Side-chain swaps in a nanobody designed against a Caudoviricetes thymidylate synthase

The target is thymidylate synthase from Caudoviricetes.

Target sequence: MAHMVLEIDTTRAIAAQILRHRSFSFQEFSQRYADVSLMDFATTPDLRRQDTKNRQNSIPDLDSDLVFSYQEEIADLYAASESLYKRLLEDGVAKECAREILPLGTPSRLYMSGTIRSWIHYIDLRRANGTQKEHRDIALACADILREQLPNIYSACFDSPNP

Starting nanobody (the binder), numbered sequentially along the chain: EVQLQESGGGLVQAGGSLRLSCAASGSGFSDYSFGWYRQAPGKQREVVAVIFPGGARVYVDSVKGRFTISRDNAKNTVYLQMNSLKPEDTAVYYCNVKDLRRPDEEEWGKGTLVTVSS

Co-folded model of the target and the binder:
């Protein structure tokens, strides 16, 4: 009961941010790109406009036709990257060389283990507006899981009024 | 307004597999997060898996490596592929949709029963 373990399937980009949380134990799994179907790369990134007043923010107001067109191009790029990676490996190129062509949007799986205290601290930090949306969404899901499994602890830490 | 309908539950022997489906109605499917929850007899409902619009997924420890949540935006459907089923997985499985920033604003399906026999 003093520990919580979650599997998090995300991207290499977001996994790199999560792995900075040194109070946790992580097991990271490399995806086998020889077995990855195009369906596993069908999910393209959410495209958001650069906030010019705060460069760490993004605004979800791009034109929908523009977004759709670029997401199709990104899906094609991901498919081409996967195909090239497989061919490089088939021809005997070392994985450490071939992996350089894989996009940061490539799937990554983490097992993330920590004490409940560590999870409370992580959730409080990463649900805040200073965190990238895709990471913040994961932190919010972790919060929901904590609330469902340990509602009294969750309420004491997050729902308490300020006297 | 999103309405959810689960299907695919049934009786299966331990070690077997089932695929649950959750059909969602309404607009904006691709913008929502979805979850699978389960409730065993006499126990609290527990979260099993969550999937985000961008395809990231989170699973609880008890199902890691065995269950896969996925979504098909063209069909407005969320799936739970359940492999290597154990008797402990016996429960009513519920699909839900929510804005995770407002967890009290959520919609639930009716549930589908999964029974795993030894």
């Amino acid at each position: 009961m003093a520990h919580m373990v979650l599997e998090i399937d995300t991207t290499r980009a977001i996994a790199a941010q999560i792995l900075r949380h040194r109070s946790f134990s992580f097991q990271e799994f490399s995806q086998r790109y020889a077995d990855v179907s195009l369906m596993d790369f069908a999910t393209t990134p959410d495209l958001r406009r650069q906030d010019t007043k705060n460069r760490q923010n993004s605004i979800p107001d791009l034109d929908s036709d523009l977004v759709f067109s670029y997401q199709e191009e990104i899906a094609d790029l991901y498919a081409a990257s996967e195909s090239l990676y497989k061919r490089l490996l088939e021809d005997g190129v070392a994985k450490e060389c071939a992996r350089e062509i894989l996009p940061l949007g490539t799937p990554s799986r983490l097992y993330m283990s920590g004490t409940i205290r560590s999870w409370i601290h992580y959730i409080d930090l990463r649900r805040a507006n200073g965190t990238q949306k895709e990471h913040r969404d994961i932190a919010l899901a972790c919060a929901d899981i904590l609330r469902e499994q340990l509602p009294n602890i969750y309420s004491a830490c997050f729902d308490s009024p300020n006297p | 307004e999103v309405q959810l309908q689960e299907s695919g539950g049934g009786l299966v022997q331990a070690g077997g597999s089932l695929r649950l489906s959750c059909a969602a109605s309404g607009s904006g499917f691709s913008d929502y997060s979805f979850g699978w929850y389960r409730q065993a007899p006499g126990k609290q409902r527990e979260v099993v898996a969550v999937i985000f619009p961008g395809g990231a997924r989170v699973y609880v420890d008890s199902v890691k490596g065995r269950f896969t949540i996925s979504r098909d935006n063209a069909k407005n459907t969320v799936y739970l592929q359940m492999n290597s089923l154990k008797p402990e997985d016996t429960a009513v499985y519920y699909c839900n949709v929510k804005d995770l920033r407002r967890p009290d604003e959520e919609e639930w399906g009716k549930g589908t029963l999964v029974t795993v026999s030894s």

All structures and effects on binding are computed estimates, and none has been tested by experiment.

Following Tyr59Arg, the binder–target complex shows essentially unchanged predicted binding. Tyr59, in the binder's CDR2, lies against Glu7 of a target strand and forms a backbone-to-backbone hydrogen bond with it. Arginine preserves both interactions and adds salt bridges to the target's Glu7 and Asp9, while the binder's Arg57 also pairs with Asp9. Both arginines, however, sit near the target's positively charged Arg109, so repulsion may offset the new attraction. The starting design remains the baseline.

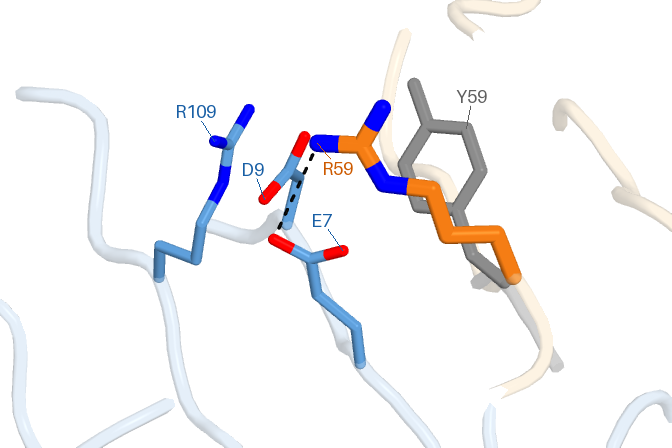
Tyr59Arg beside target Glu7, Asp9 and Arg109, with the old side chain in gray, the new one in orange and target residues in blue. These views use one predicted model apiece and draw its polar contacts as dashes; the discussion ignores those that don't recur across predictions.

Judged against the baseline, the Lys98His mutant's predicted hold on the target is far looser. Lys98, in CDR3, forms a salt bridge with Asp144 on a target helix, despite the like charge of the target's Arg147 nearby. With histidine, the model cannot place the binder reliably, so the new contacts are unknown. Histidine is shorter than lysine and mostly neutral at physiological pH, which suggests that the site needs a positive charge able to reach Asp144. Lys98 is retained.

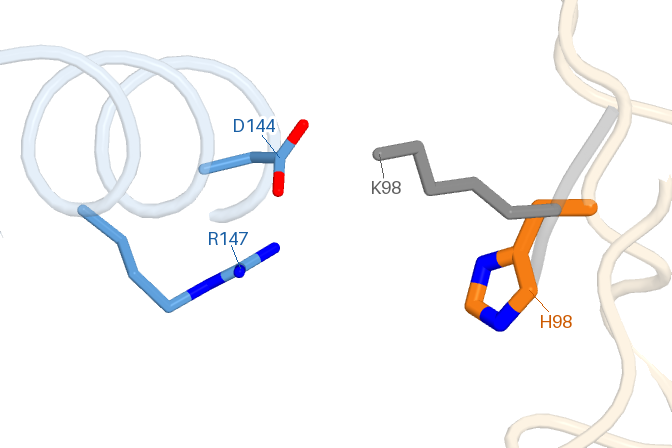
Lys98His near target Asp144 and Arg147, with the mutant superimposed on the baseline's pose.

For Gly54His, the predicted consequence is a gain in complex formation. Gly54, in CDR2, has no side chain and makes no persistent contact with the target. Histidine rests against Glu134 and Asp137 on the target helix and forms a hydrogen bond to Asp137. A polar ring suits this acidic surface, and the benefit may come from placing a compatible side chain where there was none. This mutant becomes the baseline.

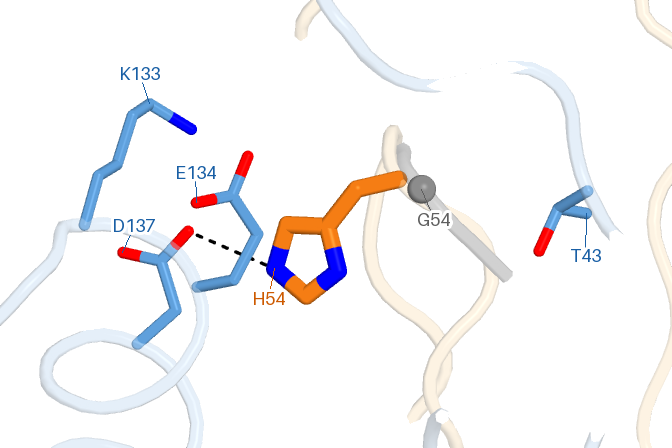
Gly54His with target Thr43, Lys133, Glu134 and Asp137.

With Tyr59Val and Glu106Gln together, the complex shows improved predicted binding. Valine keeps the backbone hydrogen bond and the packing that tyrosine had with target Glu7. Binder position 106, in CDR3, has no lasting target contact before or after the swap, and the only new feature is that binder Arg57 lies close to the like-charged target Arg109. These contacts do not explain the gain. Valine's preference for extended backbones or the removal of a negative charge could contribute, but this mutant cannot separate them. Both swaps enter the baseline.

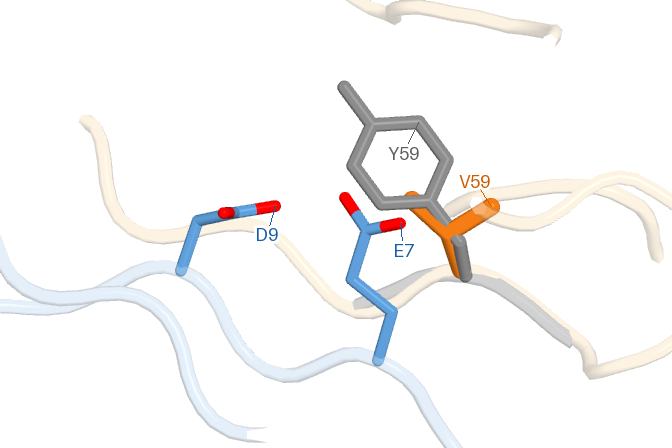
Tyr59Val alongside target Glu7 and Asp9.

Relative to that baseline, the mutant carrying Ala56Gly and Val58Thr has a far looser predicted hold. In the baseline, these CDR2 residues bridge the target's strand and helix: Ala56 touches Thr10 and Ile138, and Val58 touches Leu6 and Ile145. The mutant yields no dependable binding arrangement. Glycine removes a methyl group and makes the backbone more flexible, while threonine puts a hydroxyl among nonpolar side chains. Either could disrupt this largely hydrophobic patch, and neither swap is kept.

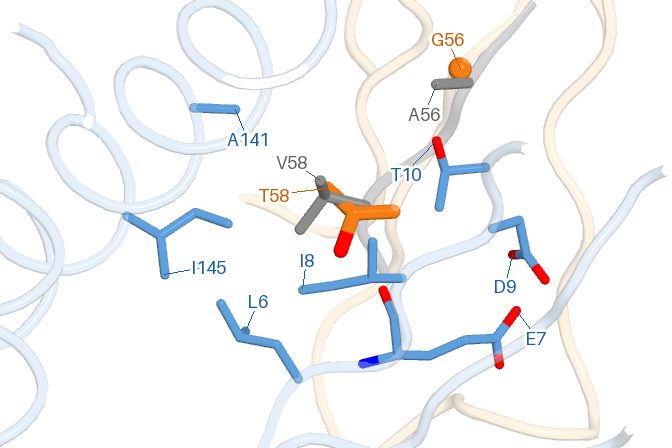
Ala56Gly and Val58Thr, superimposed on the baseline's pose, among target Leu6, Ile8, Thr10, Ala141 and Ile145.

Combining Arg57Tyr with Val59Lys brings a large predicted loss in complex formation. Tyr57 keeps the backbone hydrogen bond to target Asp9 but gives up arginine's salt bridge, forming hydrogen bonds to target Glu7 and Arg109 instead. Lys59 retains valine's contacts and adds a salt bridge to Glu7. In the binder's framework, however, Lys64 loses contact with target Val5 and Glu7, and Gly65 loses its backbone hydrogen bond to Glu7. The new side chains may engage Glu7 at the framework's expense, a cost that added contacts from binder Val47 and Val58 apparently do not cover. The baseline stands.

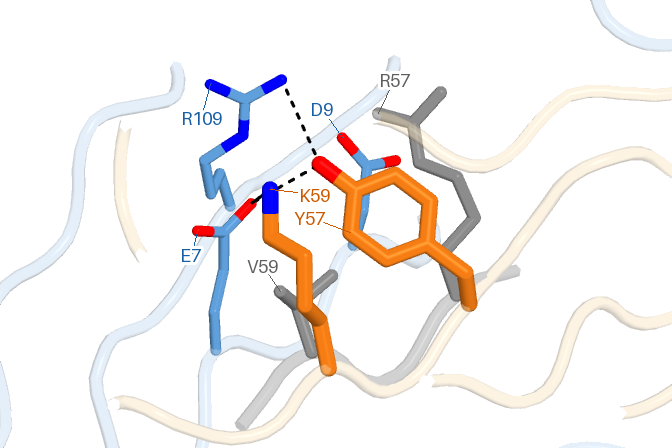
Arg57Tyr and Val59Lys facing target Glu7, Asp9 and Arg109.

After Gly55Tyr and Lys98Asn, the complex shows severely impaired predicted binding. Binder Gly55, in CDR2, has no regular target contact, whereas tyrosine reaches the target's Thr43. Asparagine at binder position 98 only grazes target Asp144, and the salt bridge disappears. Losing that charge pair is a plausible cause, consistent with Lys98His, although a bulky residue in place of a loop glycine may carry its own cost. Both swaps are discarded.

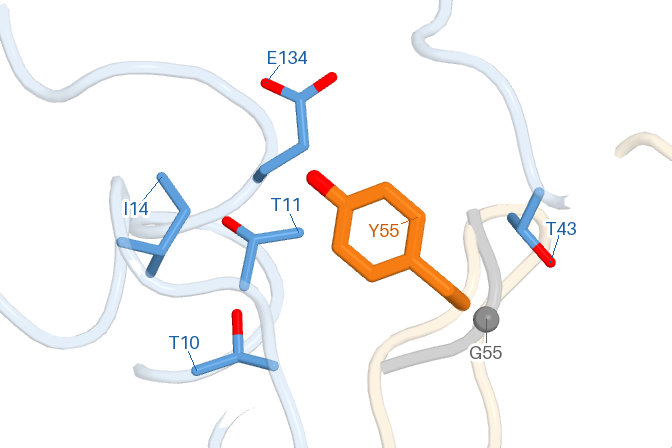
Gly55Tyr with target Thr10, Thr11, Ile14, Thr43 and Glu134.

Compared with the baseline, the Val59Tyr mutant's predicted hold is neither clearly firmer nor looser. This swap restores the original tyrosine while leaving binder Gln106 in place. The backbone hydrogen bond and packing with target Glu7 persist, and binder Arg57 is no longer close to target Arg109. Valine therefore has no clear advantage alone, and the earlier paired gain may owe something to Gln106, although that swap is not tested by itself. Val59 stays in the baseline.

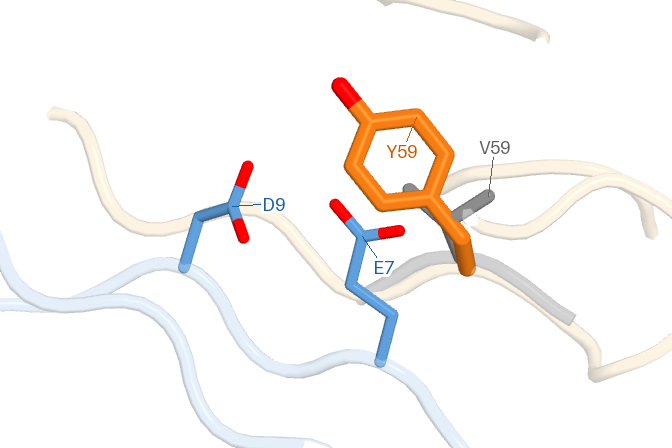
Val59Tyr next to target Glu7 and Asp9.

The predicted effect of Val59His with Pro103Gln is a loss in complex formation. Histidine keeps valine's interactions with target Glu7 and adds another hydrogen bond to it. In CDR3, Pro103 only brushes target Asp144 and Arg147, whereas glutamine forms a hydrogen bond to target Tyr154. Binder Val47 also gains contact with target Glu148. The added contacts do not account for the decline. Removing proline may loosen the loop, but the two swaps cannot be separated, and neither is carried forward.

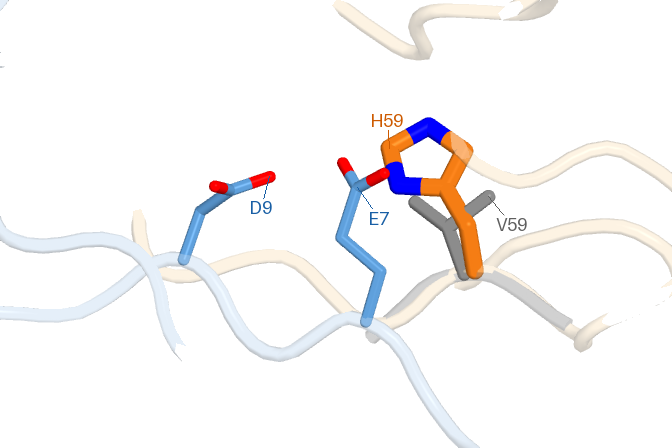
Val59His beside target Glu7 and Asp9.

Following Phe52Leu, the complex shows improved predicted binding. Phe52, in CDR2, lies across Asp137, Ile138 and Ala141 of the target helix. Leucine keeps the first two contacts and gives up the third, while binder His54 packs more against Asp137. A smaller, more flexible hydrophobic side chain may let the loop settle better onto the helix, even though it touches fewer residues itself. Leu52 joins the baseline.

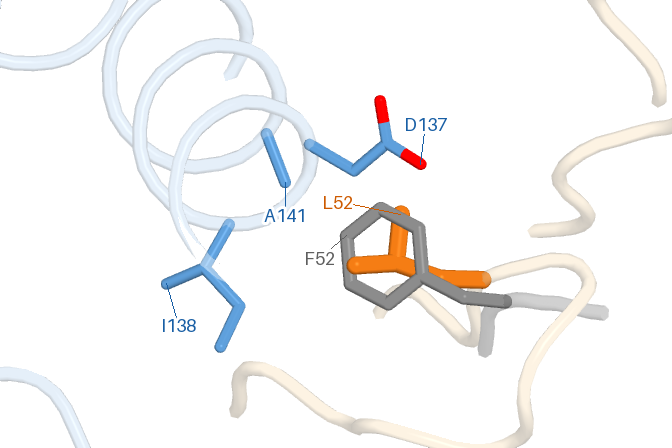
Phe52Leu against target Asp137, Ile138 and Ala141.

Judged against this baseline, the Val58Ile mutant's predicted hold is about as firm. Binder Val58 contacts target Leu6 and Ile145, and isoleucine extends these contacts to target Ile8 and Ala141. The hydrophobic groove between strand and helix appears to have room for an extra carbon, but filling it brings no clear benefit. Val58 is retained.

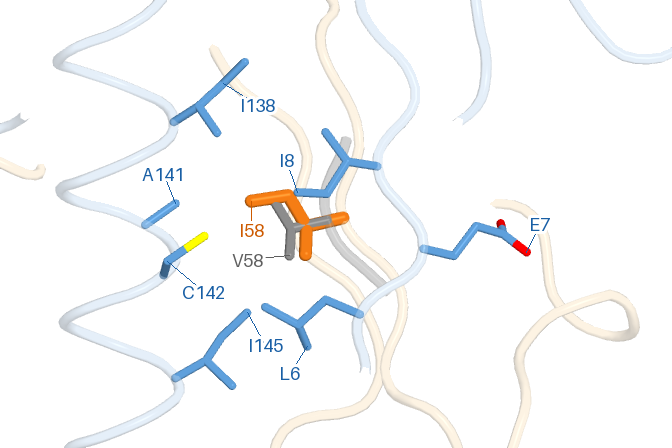
Val58Ile among target Leu6, Ile8, Ile138, Ala141, Cys142 and Ile145.

For Arg57Tyr with Pro103Asn, the model predicts no appreciable difference in complex formation. Tyr57 keeps the backbone pairing with target Asp9, loses the salt bridge, and replaces repulsion from target Arg109 with a hydrogen bond. Asn103 forms a hydrogen bond to target Arg147, which proline rested against. Binder Val50 and Val58 gain nonpolar contacts, while the hydrogen bond from binder His54 to target Asp137 and the salt bridge from binder Asp104 to Arg147 disappear. These changes may roughly cancel. Since Tyr57 is tolerated here, its earlier poor showing may reflect Lys59 or that particular pairing. The baseline is unchanged.

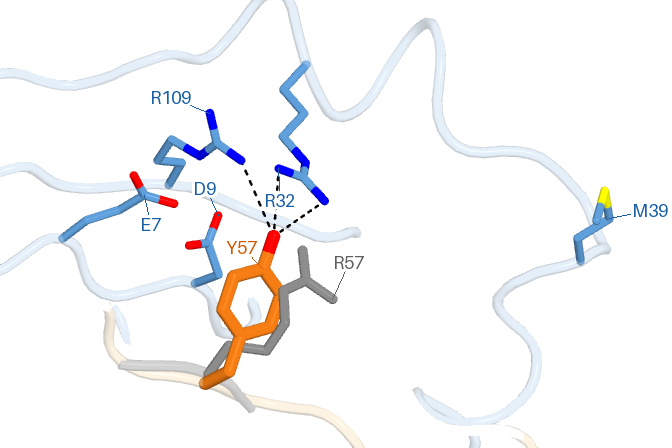
Arg57Tyr with target Glu7, Asp9, Arg32, Met39 and Arg109.

With Asp104Thr, the complex shows much the same predicted binding. Asp104, in CDR3, forms a salt bridge with target Arg147, whereas threonine makes no sustained target contact. This charge pair therefore seems dispensable, perhaps because water competes effectively for both partners. The swap is not adopted.

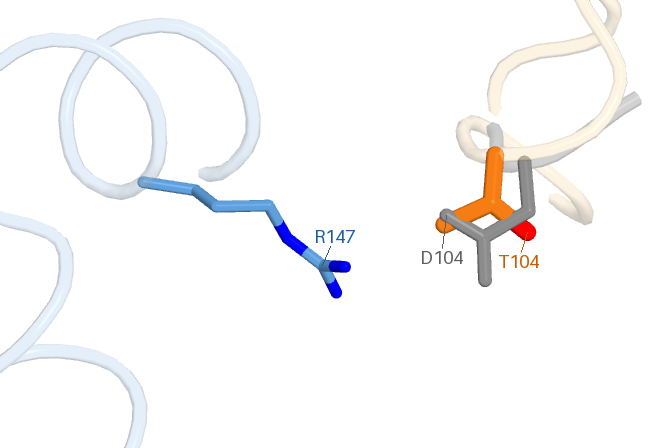
Asp104Thr near target Arg147.

Relative to the baseline, the His54Gln mutant's predicted hold is neither firmer nor looser. Glutamine gives up histidine's packing with target Glu134 and Asp137, along with the hydrogen bond, and lies against target Asp46 instead. Histidine's particular contacts are thus not essential. Its earlier advantage over glycine may reflect a more general benefit of a polar side chain here, or a less flexible backbone. His54 remains in the baseline.

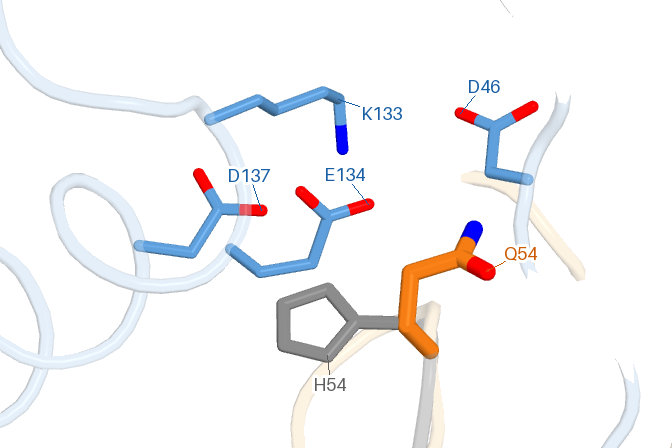
His54Gln with target Asp46, Lys133, Glu134 and Asp137.

The predicted consequence of Arg101Trp for complex formation is negligible. Arg101, in CDR3, pairs with target Asp137 in the starting design but makes only glancing contact with target Leu140 in the current baseline. Tryptophan lays its broad ring against target Arg136 and Leu140, while binder Asp104 loses its salt bridge to target Arg147. The added surface brings no net advantage, suggesting that this position is peripheral. Arg101 is kept.

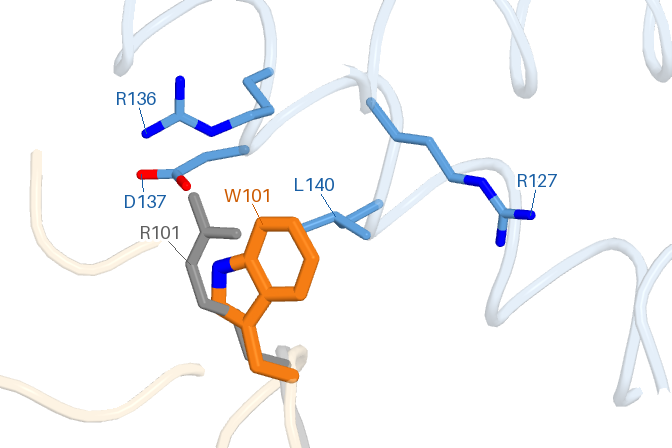
Arg101Trp with target Arg127, Arg136, Asp137 and Leu140.

After Leu52Phe and Lys98Glu, the complex shows greatly impaired predicted binding. Phenylalanine touches target Asp137 and Ile138 as leucine does, but the swap reverses an earlier gain, and binder His54 loses packing with Asp137. Glu98 replaces the salt bridge to target Asp144 with a like-charge encounter, and contacts shift around binder Tyr37, Val47 and Val58. Both swaps may contribute, although the size of the loss fits the other mutants that lack Lys98. Neither is retained.

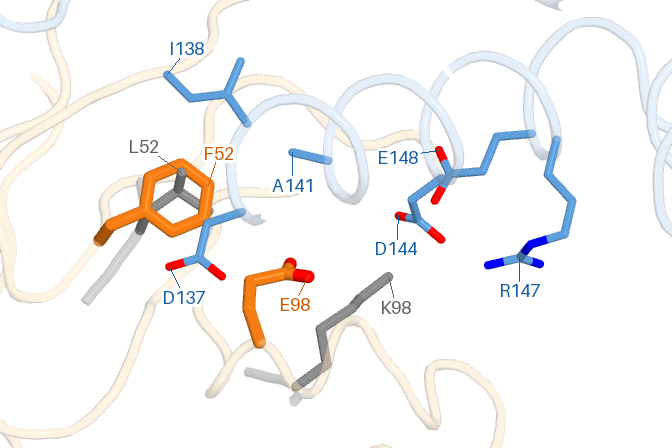
Leu52Phe and Lys98Glu along the target helix, with Asp137, Ile138, Ala141, Asp144, Arg147 and Glu148.

Judged against the baseline, the mutant combining Leu52Arg and Arg101Leu has a far looser predicted hold. Arg52 forms salt bridges with target Asp137 and Asp144 and touches target Leu140 and Ala141, but abandons leucine's contact with target Ile138. Binder His54 loses its interactions with target Glu134 and Asp137 and moves to target Lys133, while Leu101 has no stable target contact. Because position 101 tolerates tryptophan, the likelier cause is a charged residue at position 52 displacing CDR2, though neither swap is isolated. The baseline stands.

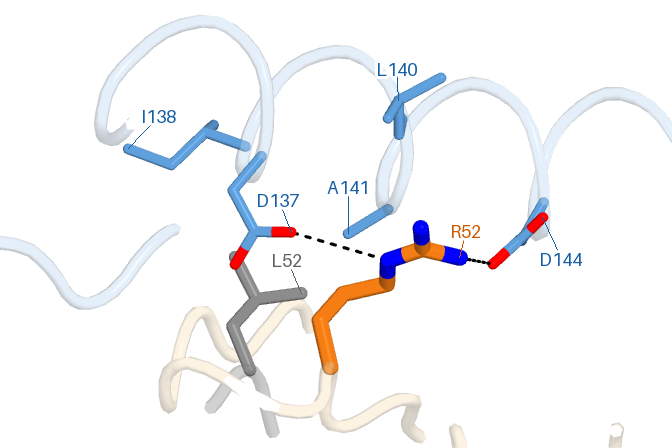
Leu52Arg with target Asp137, Ile138, Leu140, Ala141 and Asp144.

The best design overall carries Phe52Leu, Gly54His, Tyr59Val and Glu106Gln. Its predicted binding is far better than that of the starting nanobody, and its interface is modeled with confidence.

Final sequence: EVQLQESGGGLVQAGGSLRLSCAASGSGFSDYSFGWYRQAPGKQREVVAVILPHGARVVVDSVKGRFTISRDNAKNTVYLQMNSLKPEDTAVYYCNVKDLRRPDEQEWGKGTLVTVSS

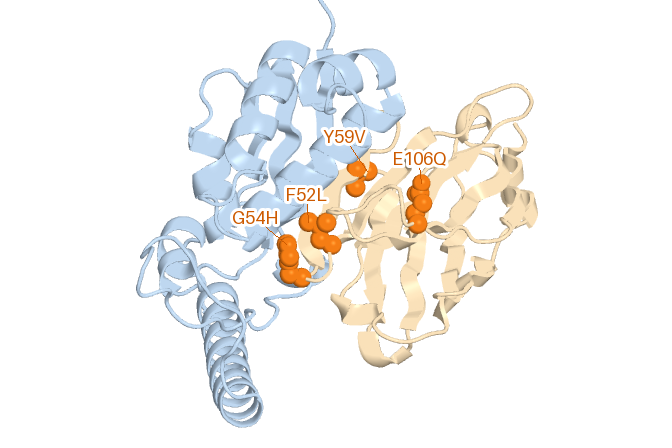
The final complex, with the target in pale blue, the binder in pale orange and side chains that differ from the start as orange spheres.

The predictions favor a binder that engages the target's strand and helix together. Along the strand, binder positions 57, 59 and 61 pair through their backbones with target Asp9, Glu7 and Val5, supported by binder Lys64 and Gly65. Side-chain identity is less strict here, with valine, tyrosine and arginine all tolerated at position 59. Toward the helix, the models favor nonpolar side chains: alanine at binder position 56, valine or isoleucine at 58, and leucine over phenylalanine at 52, covering target Leu6, Ile138 and Ile145. Binder Val47, Val50 and Leu100 extend this packing along the helix. Position 54 suits histidine or glutamine near the target's acidic residues, and position 98 favors lysine opposite target Asp144, whereas positions 101 and 104 appear more permissive.

The predictions argue against removing the positive charge at binder position 98 and, less directly, against thinning the nonpolar contact at 56 and 58, placing arginine at 52, or combining Tyr57 with Lys59. Extra salt bridges and hydrogen bonds do not reliably improve predicted binding, particularly when established contacts are lost in exchange.